# Nanobody replacements against a Lachnospiraceae helix-turn-helix protein

The target, a helix-turn-helix protein from Lachnospiraceae: MYKNIDMTKTGILLKETIKKGGYTVKDIQKILHLSCPQPIYRWFKGNVLPSVDHLYVLSKLLGMHMEDLLVTEQEDISLTELCIDRISDHKWLYEYRTRLCVKECA

The starting nanobody, numbered sequentially along its chain: DVQLQASGGGSVQAGGSLRLSCVASQNISEFLGVGWYRQVPGSQRERVALIVGHLTLNAGSVEGRFTISRDNAKNSIYLQMNNLKPEDSAVYYCRALNGGFYWGQGTQVTVSS

Backbone model:
Amino acid sequence: MYKNIDMTKTGILLKETIKKGGYTVKDIQKILHLSCPQPIYRWFKGNVLPSVDHLYVLSKLLGMHMEDLLVTEQEDISLTELCIDRISDHKWLYEYRTRLCVKECA
Amino acid sequence: DVQLQASGGGSVQAGGSLRLSCVASQNISEFLGVGWYRQVPGSQRERVALIVGHLTLNAGSVEGRFTISRDNAKNSIYLQMNNLKPEDSAVYYCRALNGGFYWGQGTQVTVSS
């Protein structure tokens, strides 16, 4: 049985993916021909999903499958590496290194 | 399209560990994200683990047991699988998210009870 889309987690993933792709909210607003940025902020907050049309354009813009931009209720999302002064080397220590990445935050 | 070669699969008894590796033909440092997926014949392919920027996603079924990592210097992506269960048996695939829409060859993981 398929699981529902988790709107909050999807908003978190969308925000990170857009940022990593080098786009600002203003860039996305312009590309999608939105009159204001509020729909994008609503996506990030998990209040609404992008429309199918917007999700399609995002997938092409980012070079990802539409499905890759979504998170289901069965999936867990965490910060891989958080910029906090509690830094530890993590490669072979993932289980030992607790929850946070700290070096790559700016 | 980026070509990715997954390896490290095999047979193991329940409770065992395996480490999957995936080597890219091109520089992976510029990808938006990297991930591992798996598929049992007759089922849909499912996302197992994903790294995008500062975020990691894990399937709930592998939380605490599987760890995804990347080594940009070696153009490599890893999946450390601990406490393996029979339901983890599948073909595992790796993919760079913005490296095209191509699925490469997978590596078979078989966990016997």

Every structure and binding outcome here is a prediction, with no laboratory measurement behind it.

## L32F, G53V and L97W

The binder's Leu32 (CDR1) rests on target Lys20, Leu62 and Met64. Its Gly53 (CDR2) grazes target Glu16 and Lys20, and its Leu97 (CDR3) meets Met64. If only variants predicted to bind better are worth making, does this one qualify?

It doesn't; predicted binding falls sharply, and no reliable pose emerges. All three replacements add bulk, so crowding is a plausible cause.

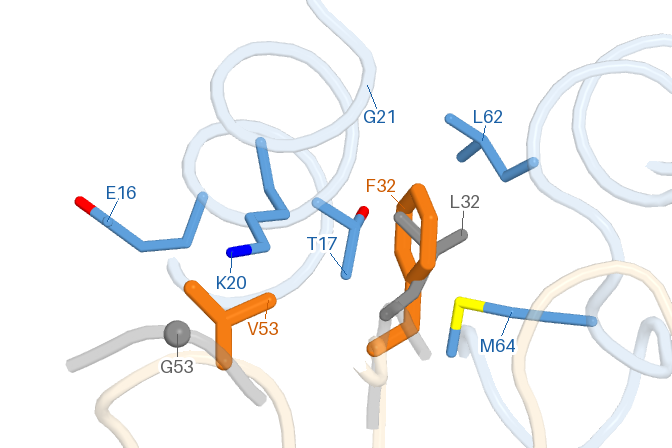
L32F and G53V (old side chains gray, new ones orange) with target Glu16, Lys20, Leu62 and Met64 (blue). Throughout, dashed lines are the polar contacts of just the one model drawn; a bond that most other predictions lack is treated as absent in the text.

## G53E and L55V

In CDR2, Leu55 lies against target Ile12 and Glu16, and its backbone hydrogen-bonds to Thr80. Does shortening it, while making Gly53 acidic, reduce predicted binding?

Yes, predicted binding drops, and the pose is uncertain. Glutamate may be repelled by target Glu16, and valine may fall short of Ile12.

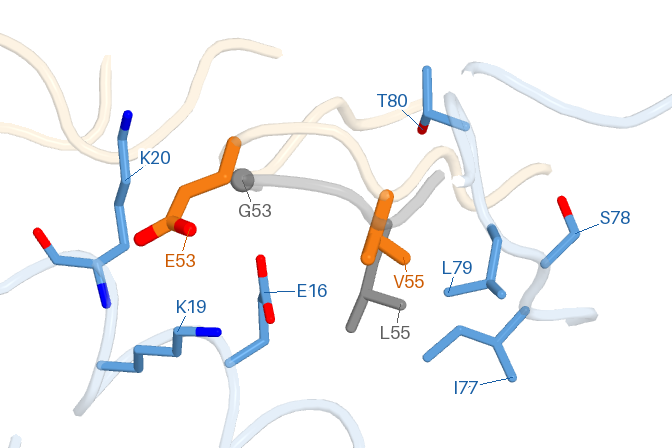
L55V and G53E, laid onto the earlier design's pose, with target Glu16, Lys20 and Thr80.

## L55F and T56S

Next to Leu55, the binder's Thr56 pairs its backbone with target Ser78 and hydrogen-bonds to Thr80. Which way do these replacements shift computed affinity?

Neither way; predicted affinity is about unchanged. Phe55 keeps target Ile12 and Glu16 and adds Ile77, Leu79, Trp92 and Tyr96. Ser56 bonds to Ser78 but loses Thr80, so gains and losses may cancel.

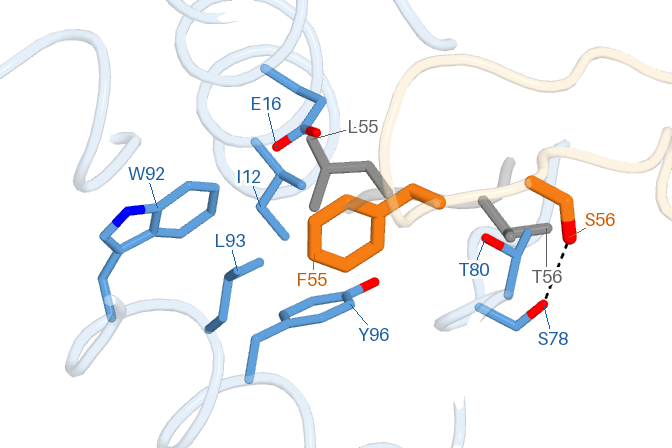
L55F and T56S with target Ile12, Ser78, Thr80, Trp92 and Tyr96.

## G53D, L57M and N58Q

Further along CDR2 from Gly53, Leu57 contacts target Val71 and Ile77, and Asn58 pairs its backbone with target Asp76. Is this variant predicted to bind less well than the best design so far?

Yes, weaker binding is predicted, without a dependable pose. An acid near target Glu16 is again suspect, though the longer side chains could also contribute.

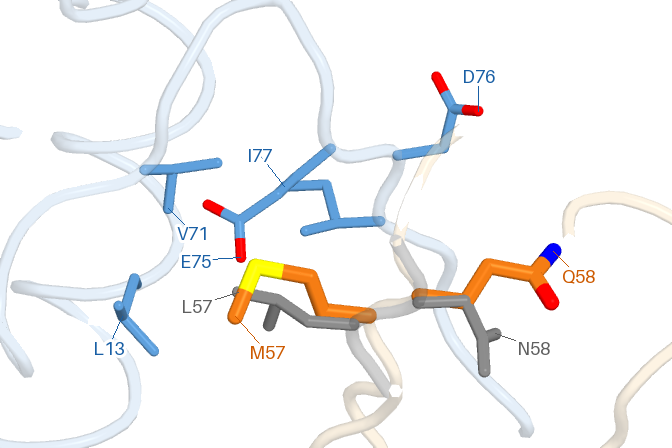
L57M and N58Q with target Val71, Asp76 and Ile77.

## L55R, N58P and N98R

The binder's Leu55 touches target Ile12, its Asn58 bonds to Asp76, and its Asn98 (CDR3) only brushes Leu62 and Gly63. Do these replacements qualify as an improvement?

They don't; computed binding is far weaker, and the placement is unresolved. Arginine puts a charge into a greasy site at position 55, and proline lacks the backbone NH that strand pairing may need.

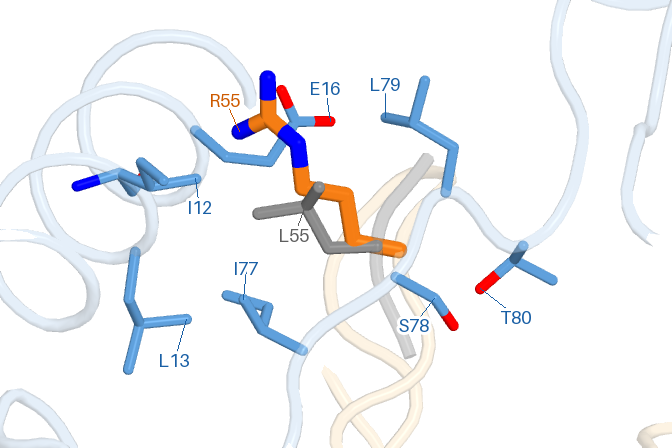
L55R, laid onto the earlier design's pose, with target Ile12, Leu13 and Glu16.

## T56I and F101P

The binder's Thr56 hydrogen-bonds to target Ser78 and Thr80, while Phe101 (CDR3) leans on target Met64 and His65. Does replacing both reduce modelled binding?

No, it increases predicted binding, and both are carried forward. Ile56 keeps the Ser78 pairing and trades hydrogen bonding for packing against Thr80; the binder's Leu55 also loses its Thr80 bond. Pro101 hardly reaches His65. Isoleucine favors strands, which may help, but neither replacement is tested alone.

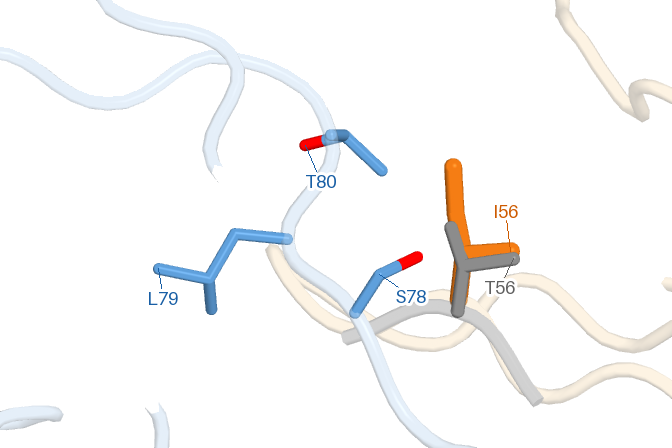
T56I with target Ser78, Leu79 and Thr80.

## L50I, G53R and R95T

In CDR2, Leu50 skims target Leu13, and Gly53 skims Glu16, Lys20 and Thr80. Arg95 (CDR3) forms a salt bridge with target Asp68. In which direction does computed affinity move?

Steeply downward in the prediction, with no trustworthy pose. Threonine cannot keep the salt bridge, and arginine may crowd position 53.

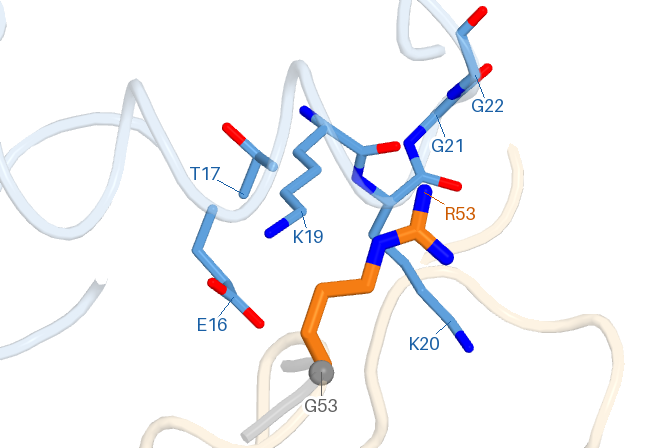
G53R, laid onto the earlier design's pose, with target Glu16, Thr17 and Lys20.

## V52D and N98H

The binder's Val52 (CDR2) nestles against Leu13, Glu16 and Thr17 on a target helix, while its Asn98 just reaches Leu62 and Gly63. Is this variant expected to bind less well than the best design so far?

Yes, much weaker binding is predicted, and no firm pose is found. Aspartate is the likelier cause, since it puts a negative charge between target Leu13 and the acidic Glu16.

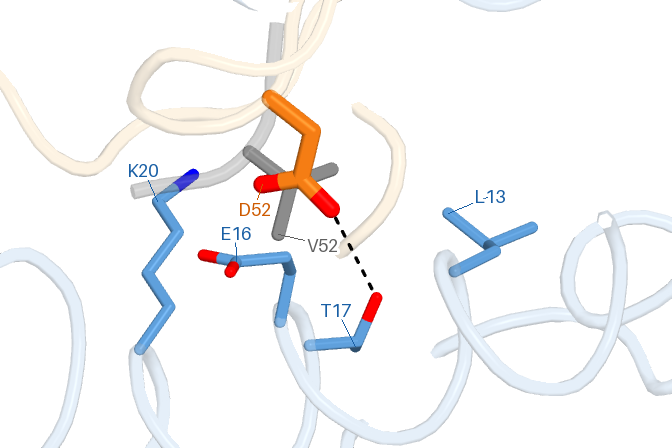
V52D with target Leu13, Glu16 and Thr17.

## L32V, N58I and P101Y

The binder's Leu32 now contacts target Thr17, Lys20 and Met64. Its Asn58 pairs with Asp76, and its Pro101 grazes His65. On a budget reserved for improvements, does this set qualify?

It qualifies; predicted binding goes up, and all three are kept. Val32 holds the same partners with less bulk. Ile58 adds side-chain contact with target Asp76, and Tyr101 rests on His65 while hydrogen-bonding to the Met64 backbone. Either addition could help, but the credit cannot be divided.

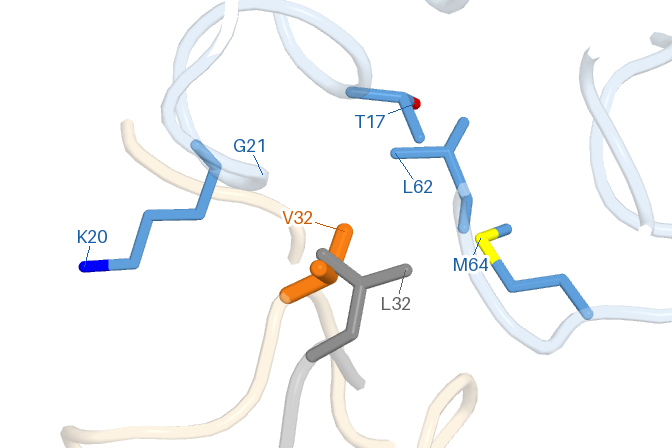
L32V with target Thr17, Lys20 and Met64.

## V52M and Y101W

The binder's Val52 fits against target Leu13, Glu16 and Thr17, and its Tyr101 engages Met64 and His65. Does enlarging both weaken predicted binding?

Yes, modelled binding declines. Met52 reaches target Met64 but loses Glu16, while Trp101 keeps His65 without the Met64 hydrogen bond. Compact valine and tyrosine's hydroxyl may simply fit better.

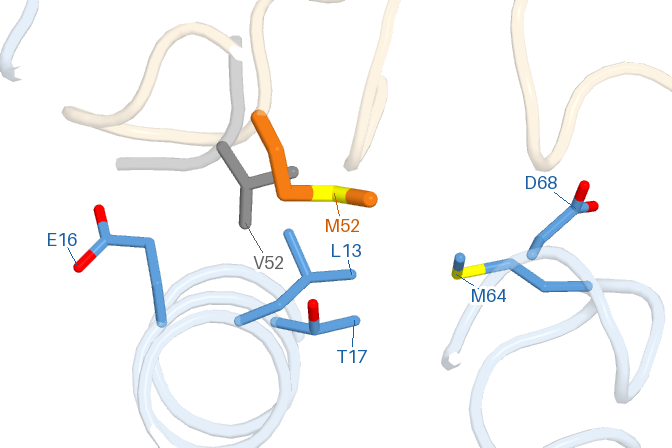
V52M with target Leu13, Glu16, Thr17 and Met64.

## L57F, N98Y and Y101S

The binder's Leu57 lies on target Val71, Glu75 and Ile77. Its Asn98 skirts target Leu62 to Met64, and its Tyr101 holds Met64 and His65. Which way does modelled affinity go?

Downward; predicted affinity drops a long way. Phe57 gains target Ile12 and Leu13 as the binder's Leu55 loses them, suggesting that the ring displaces its neighbor. Tyr98 finds no stable partner, Ser101 gives up the Met64 bond, and Val32 loses target Thr17.

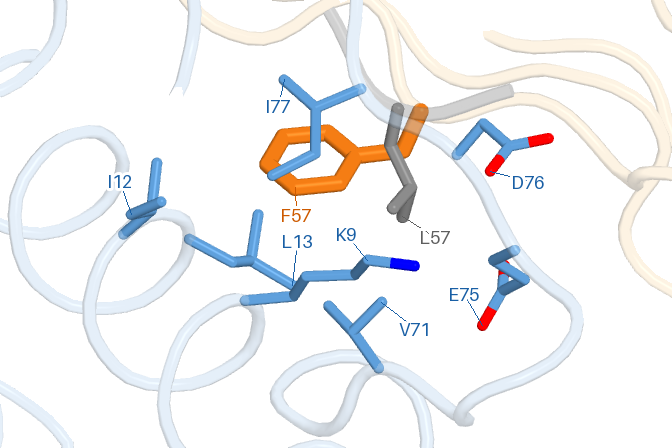
L57F with target Ile12, Leu13, Val71 and Ile77.

## H54Y and I56H

In CDR2, the backbone of His54 bonds to target Glu16 and Thr80, and the residue touches Cys83. Ile56 pairs with target Ser78 and rests on Thr80. Would this variant be expected to bind less well?

Yes, poorer binding is predicted. Tyr54 keeps target Glu16 and reaches Arg86 and His90, but loses the Thr80 backbone pairing, which may explain the decline. His56 retains isoleucine's contacts.

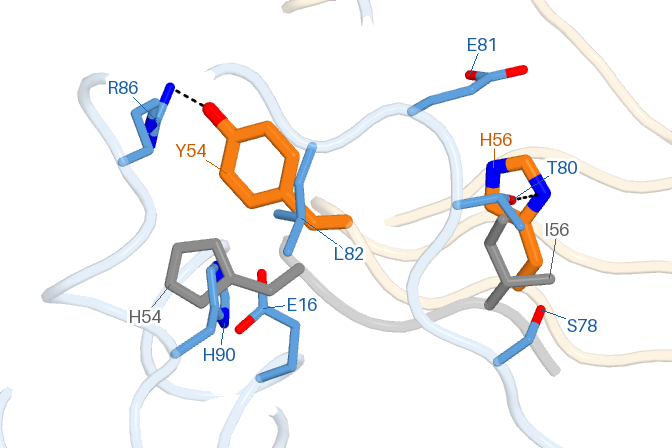
H54Y and I56H with target Glu16, Ser78, Thr80, Arg86 and His90.

## V34I and I58L

Val34 (CDR1) has no lasting contact with the target, while the binder's Ile58 both pairs with and leans on target Asp76. Does this pair qualify as an improvement?

It doesn't; computed binding is flat. Ile34 stays clear of the target, and Leu58 keeps only the backbone bond. That suggests the side-chain contact with Asp76 contributes little.

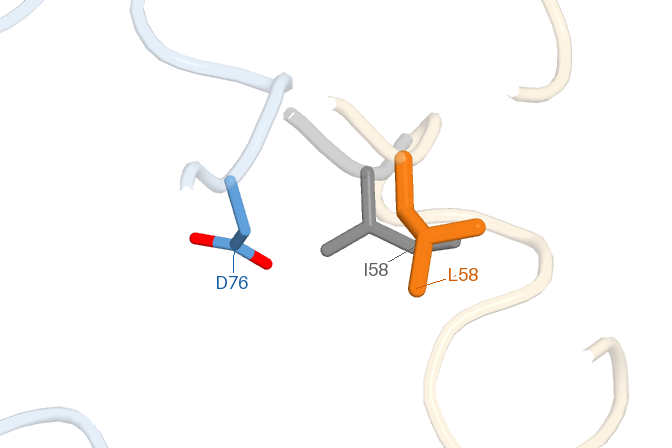
I58L with target Asp76.

## H54D and L57V

The binder's His54 meets target Glu16, Thr80 and Cys83, and its Leu57 meets Val71, Glu75 and Ile77. Does shrinking both reduce computed binding?

No, predicted binding rises, and both are carried forward. Asp54 preserves the backbone bonds and forms a salt bridge with target Arg86, which may outweigh the nearby like charge of Glu16. Val57, a good strand former, settles on target Leu13 and Glu75. Either or both could be responsible.

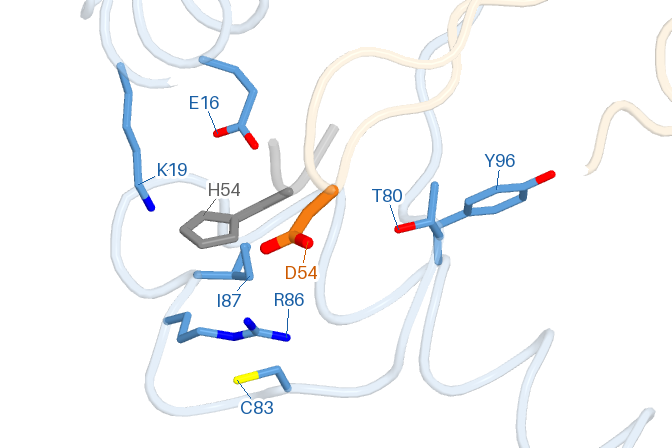
H54D with target Glu16, Thr80, Cys83 and Arg86.

## S29M and L55N

Ser29 (CDR1) lightly touches target Lys20, and the binder's Leu55 now sits against Ile12, Glu16 and Leu93. In which direction does modelled affinity shift?

Sharply downward, by prediction. Met29 gains a backbone bond to target Lys20, and Asn55 bonds to the Ser78 backbone. But Asn55 leaves Ile12 and Leu93, and the binder's Asp54 loses its Glu16 bond and Arg86 salt bridge. Hydrogen bonds seem a poor exchange for this hydrophobic anchor.

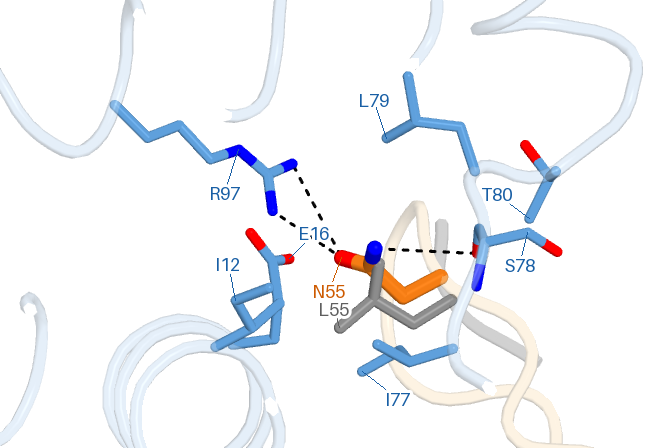
L55N with target Ile12, Glu16, Ile77 and Ser78.

## S29R, G99N and G100R

The binder's Ser29 only grazes target Lys20, and Gly99 and Gly100 in CDR3 make no persistent contact. Is this variant predicted to bind less well than the best design so far?

No, comparable binding is expected. Arg29 brushes target Lys20, Asn99 skims Leu61 to Gly63, and Arg100 skims Gly63. These positions probably lie too near the rim to matter much.

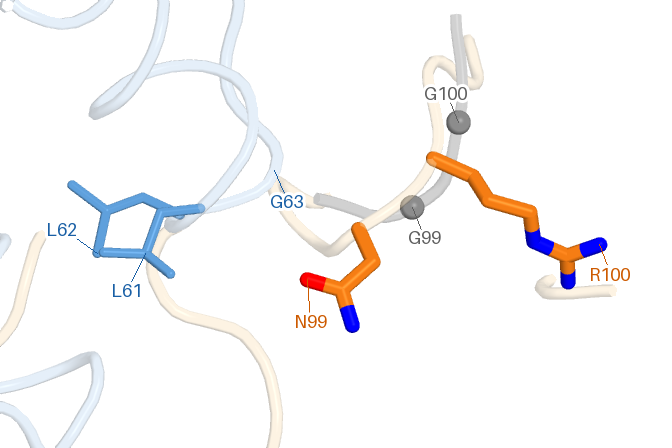
G100R and G99N with target Leu61, Leu62 and Gly63.

## V57R and I58V

The binder's Val57 contacts target Leu13 and Glu75, and its Ile58 lies along Asp76. Would this variant qualify as a predicted improvement?

It wouldn't; predicted binding falls greatly. Val58 keeps its contacts, while Arg57 gains a salt bridge with target Glu75 and bonds to the Asp68 and Leu70 backbones. The binder's framework Arg47 loses Leu70 but gains an Asp68 salt bridge, and its Val52 loses Glu16. The contacts don't readily explain so large a drop; burying a charge beside Arg47 may be costly.

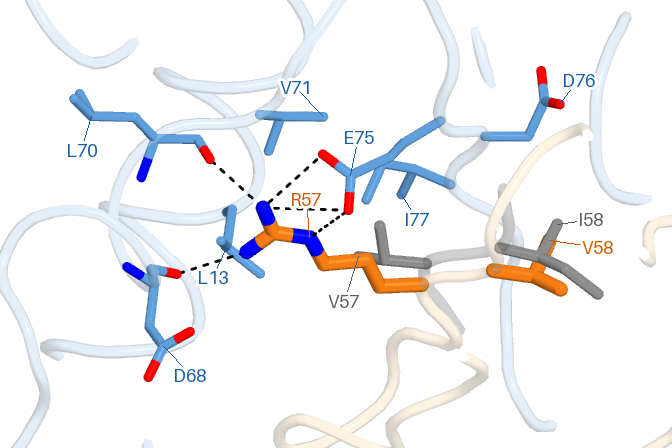
V57R and I58V with target Asp68, Leu70, Glu75 and Asp76.

## G53R, L55P and Y101W

The binder's Gly53 lies close to target Glu16, Lys20 and Thr80. Its Leu55 rests on Ile12, Glu16 and Leu93, and its Tyr101 on Met64 and His65. Do these replacements reduce computed binding?

Yes, predicted binding is greatly reduced, with no convincing pose. Arginine may not fit, proline may distort CDR2, and tryptophan lacks tyrosine's hydroxyl.

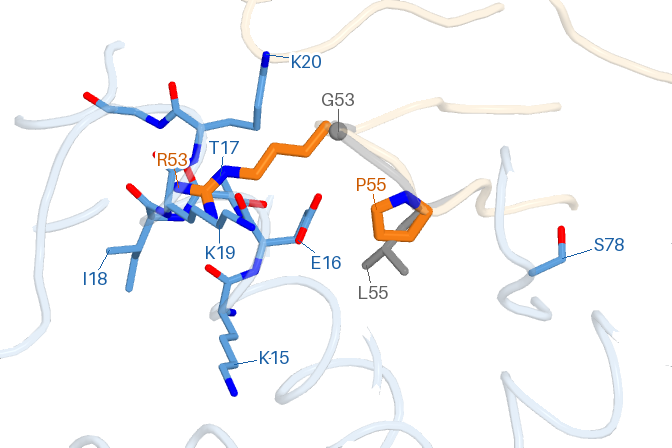
L55P and G53R, laid onto the earlier design's pose, with target Glu16, Lys20 and Ser78.

## What the target wants from a binder

The best design overall carries L32V, H54D, T56I, L57V, N58I and F101Y. It has a confidently modelled interface and is predicted to bind far better than the start.

Its sequence is: DVQLQASGGGSVQAGGSLRLSCVASQNISEFVGVGWYRQVPGSQRERVALIVGDLIVIAGSVEGRFTISRDNAKNSIYLQMNNLKPEDSAVYYCRALNGGYYWGQGTQVTVSS

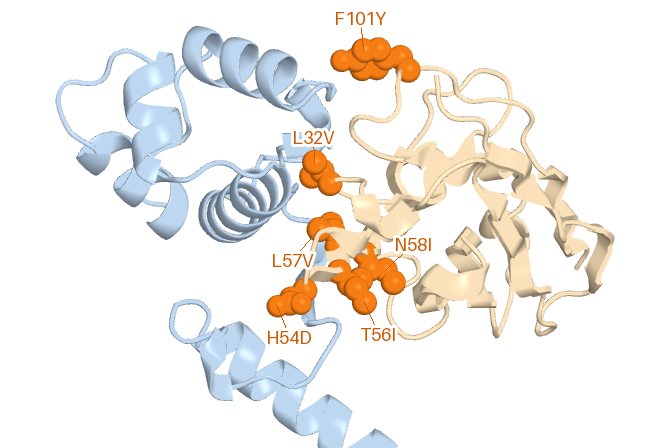
The final complex, with the target pale blue, the binder pale orange and side chains that differ from the start as orange spheres.

The predictions favor a binder whose CDR2 runs along the target's strand, with positions 54, 56, 58 and framework Gly60 pairing their backbones with target Thr80, Ser78, Asp76 and Gln74. Branched hydrophobic side chains suit positions 56 to 58, and aspartate at 54 can reach target Arg86.

Against the target's helix, they favor compact valines at binder positions 32 and 52 and a sizeable hydrophobic residue at 55, leucine or perhaps phenylalanine. Tyrosine at 101 suits target Met64 and His65. The binder's Arg47 and Arg95 supply salt bridges to target Glu75 and Asp68.

They argue against replacing binder Gly53, since every such variant loses its pose, and against polar or charged side chains at 52 and 55, bulk at 57, and proline at 55 or 58. Because the replacements always come in groups, each preference is an inference.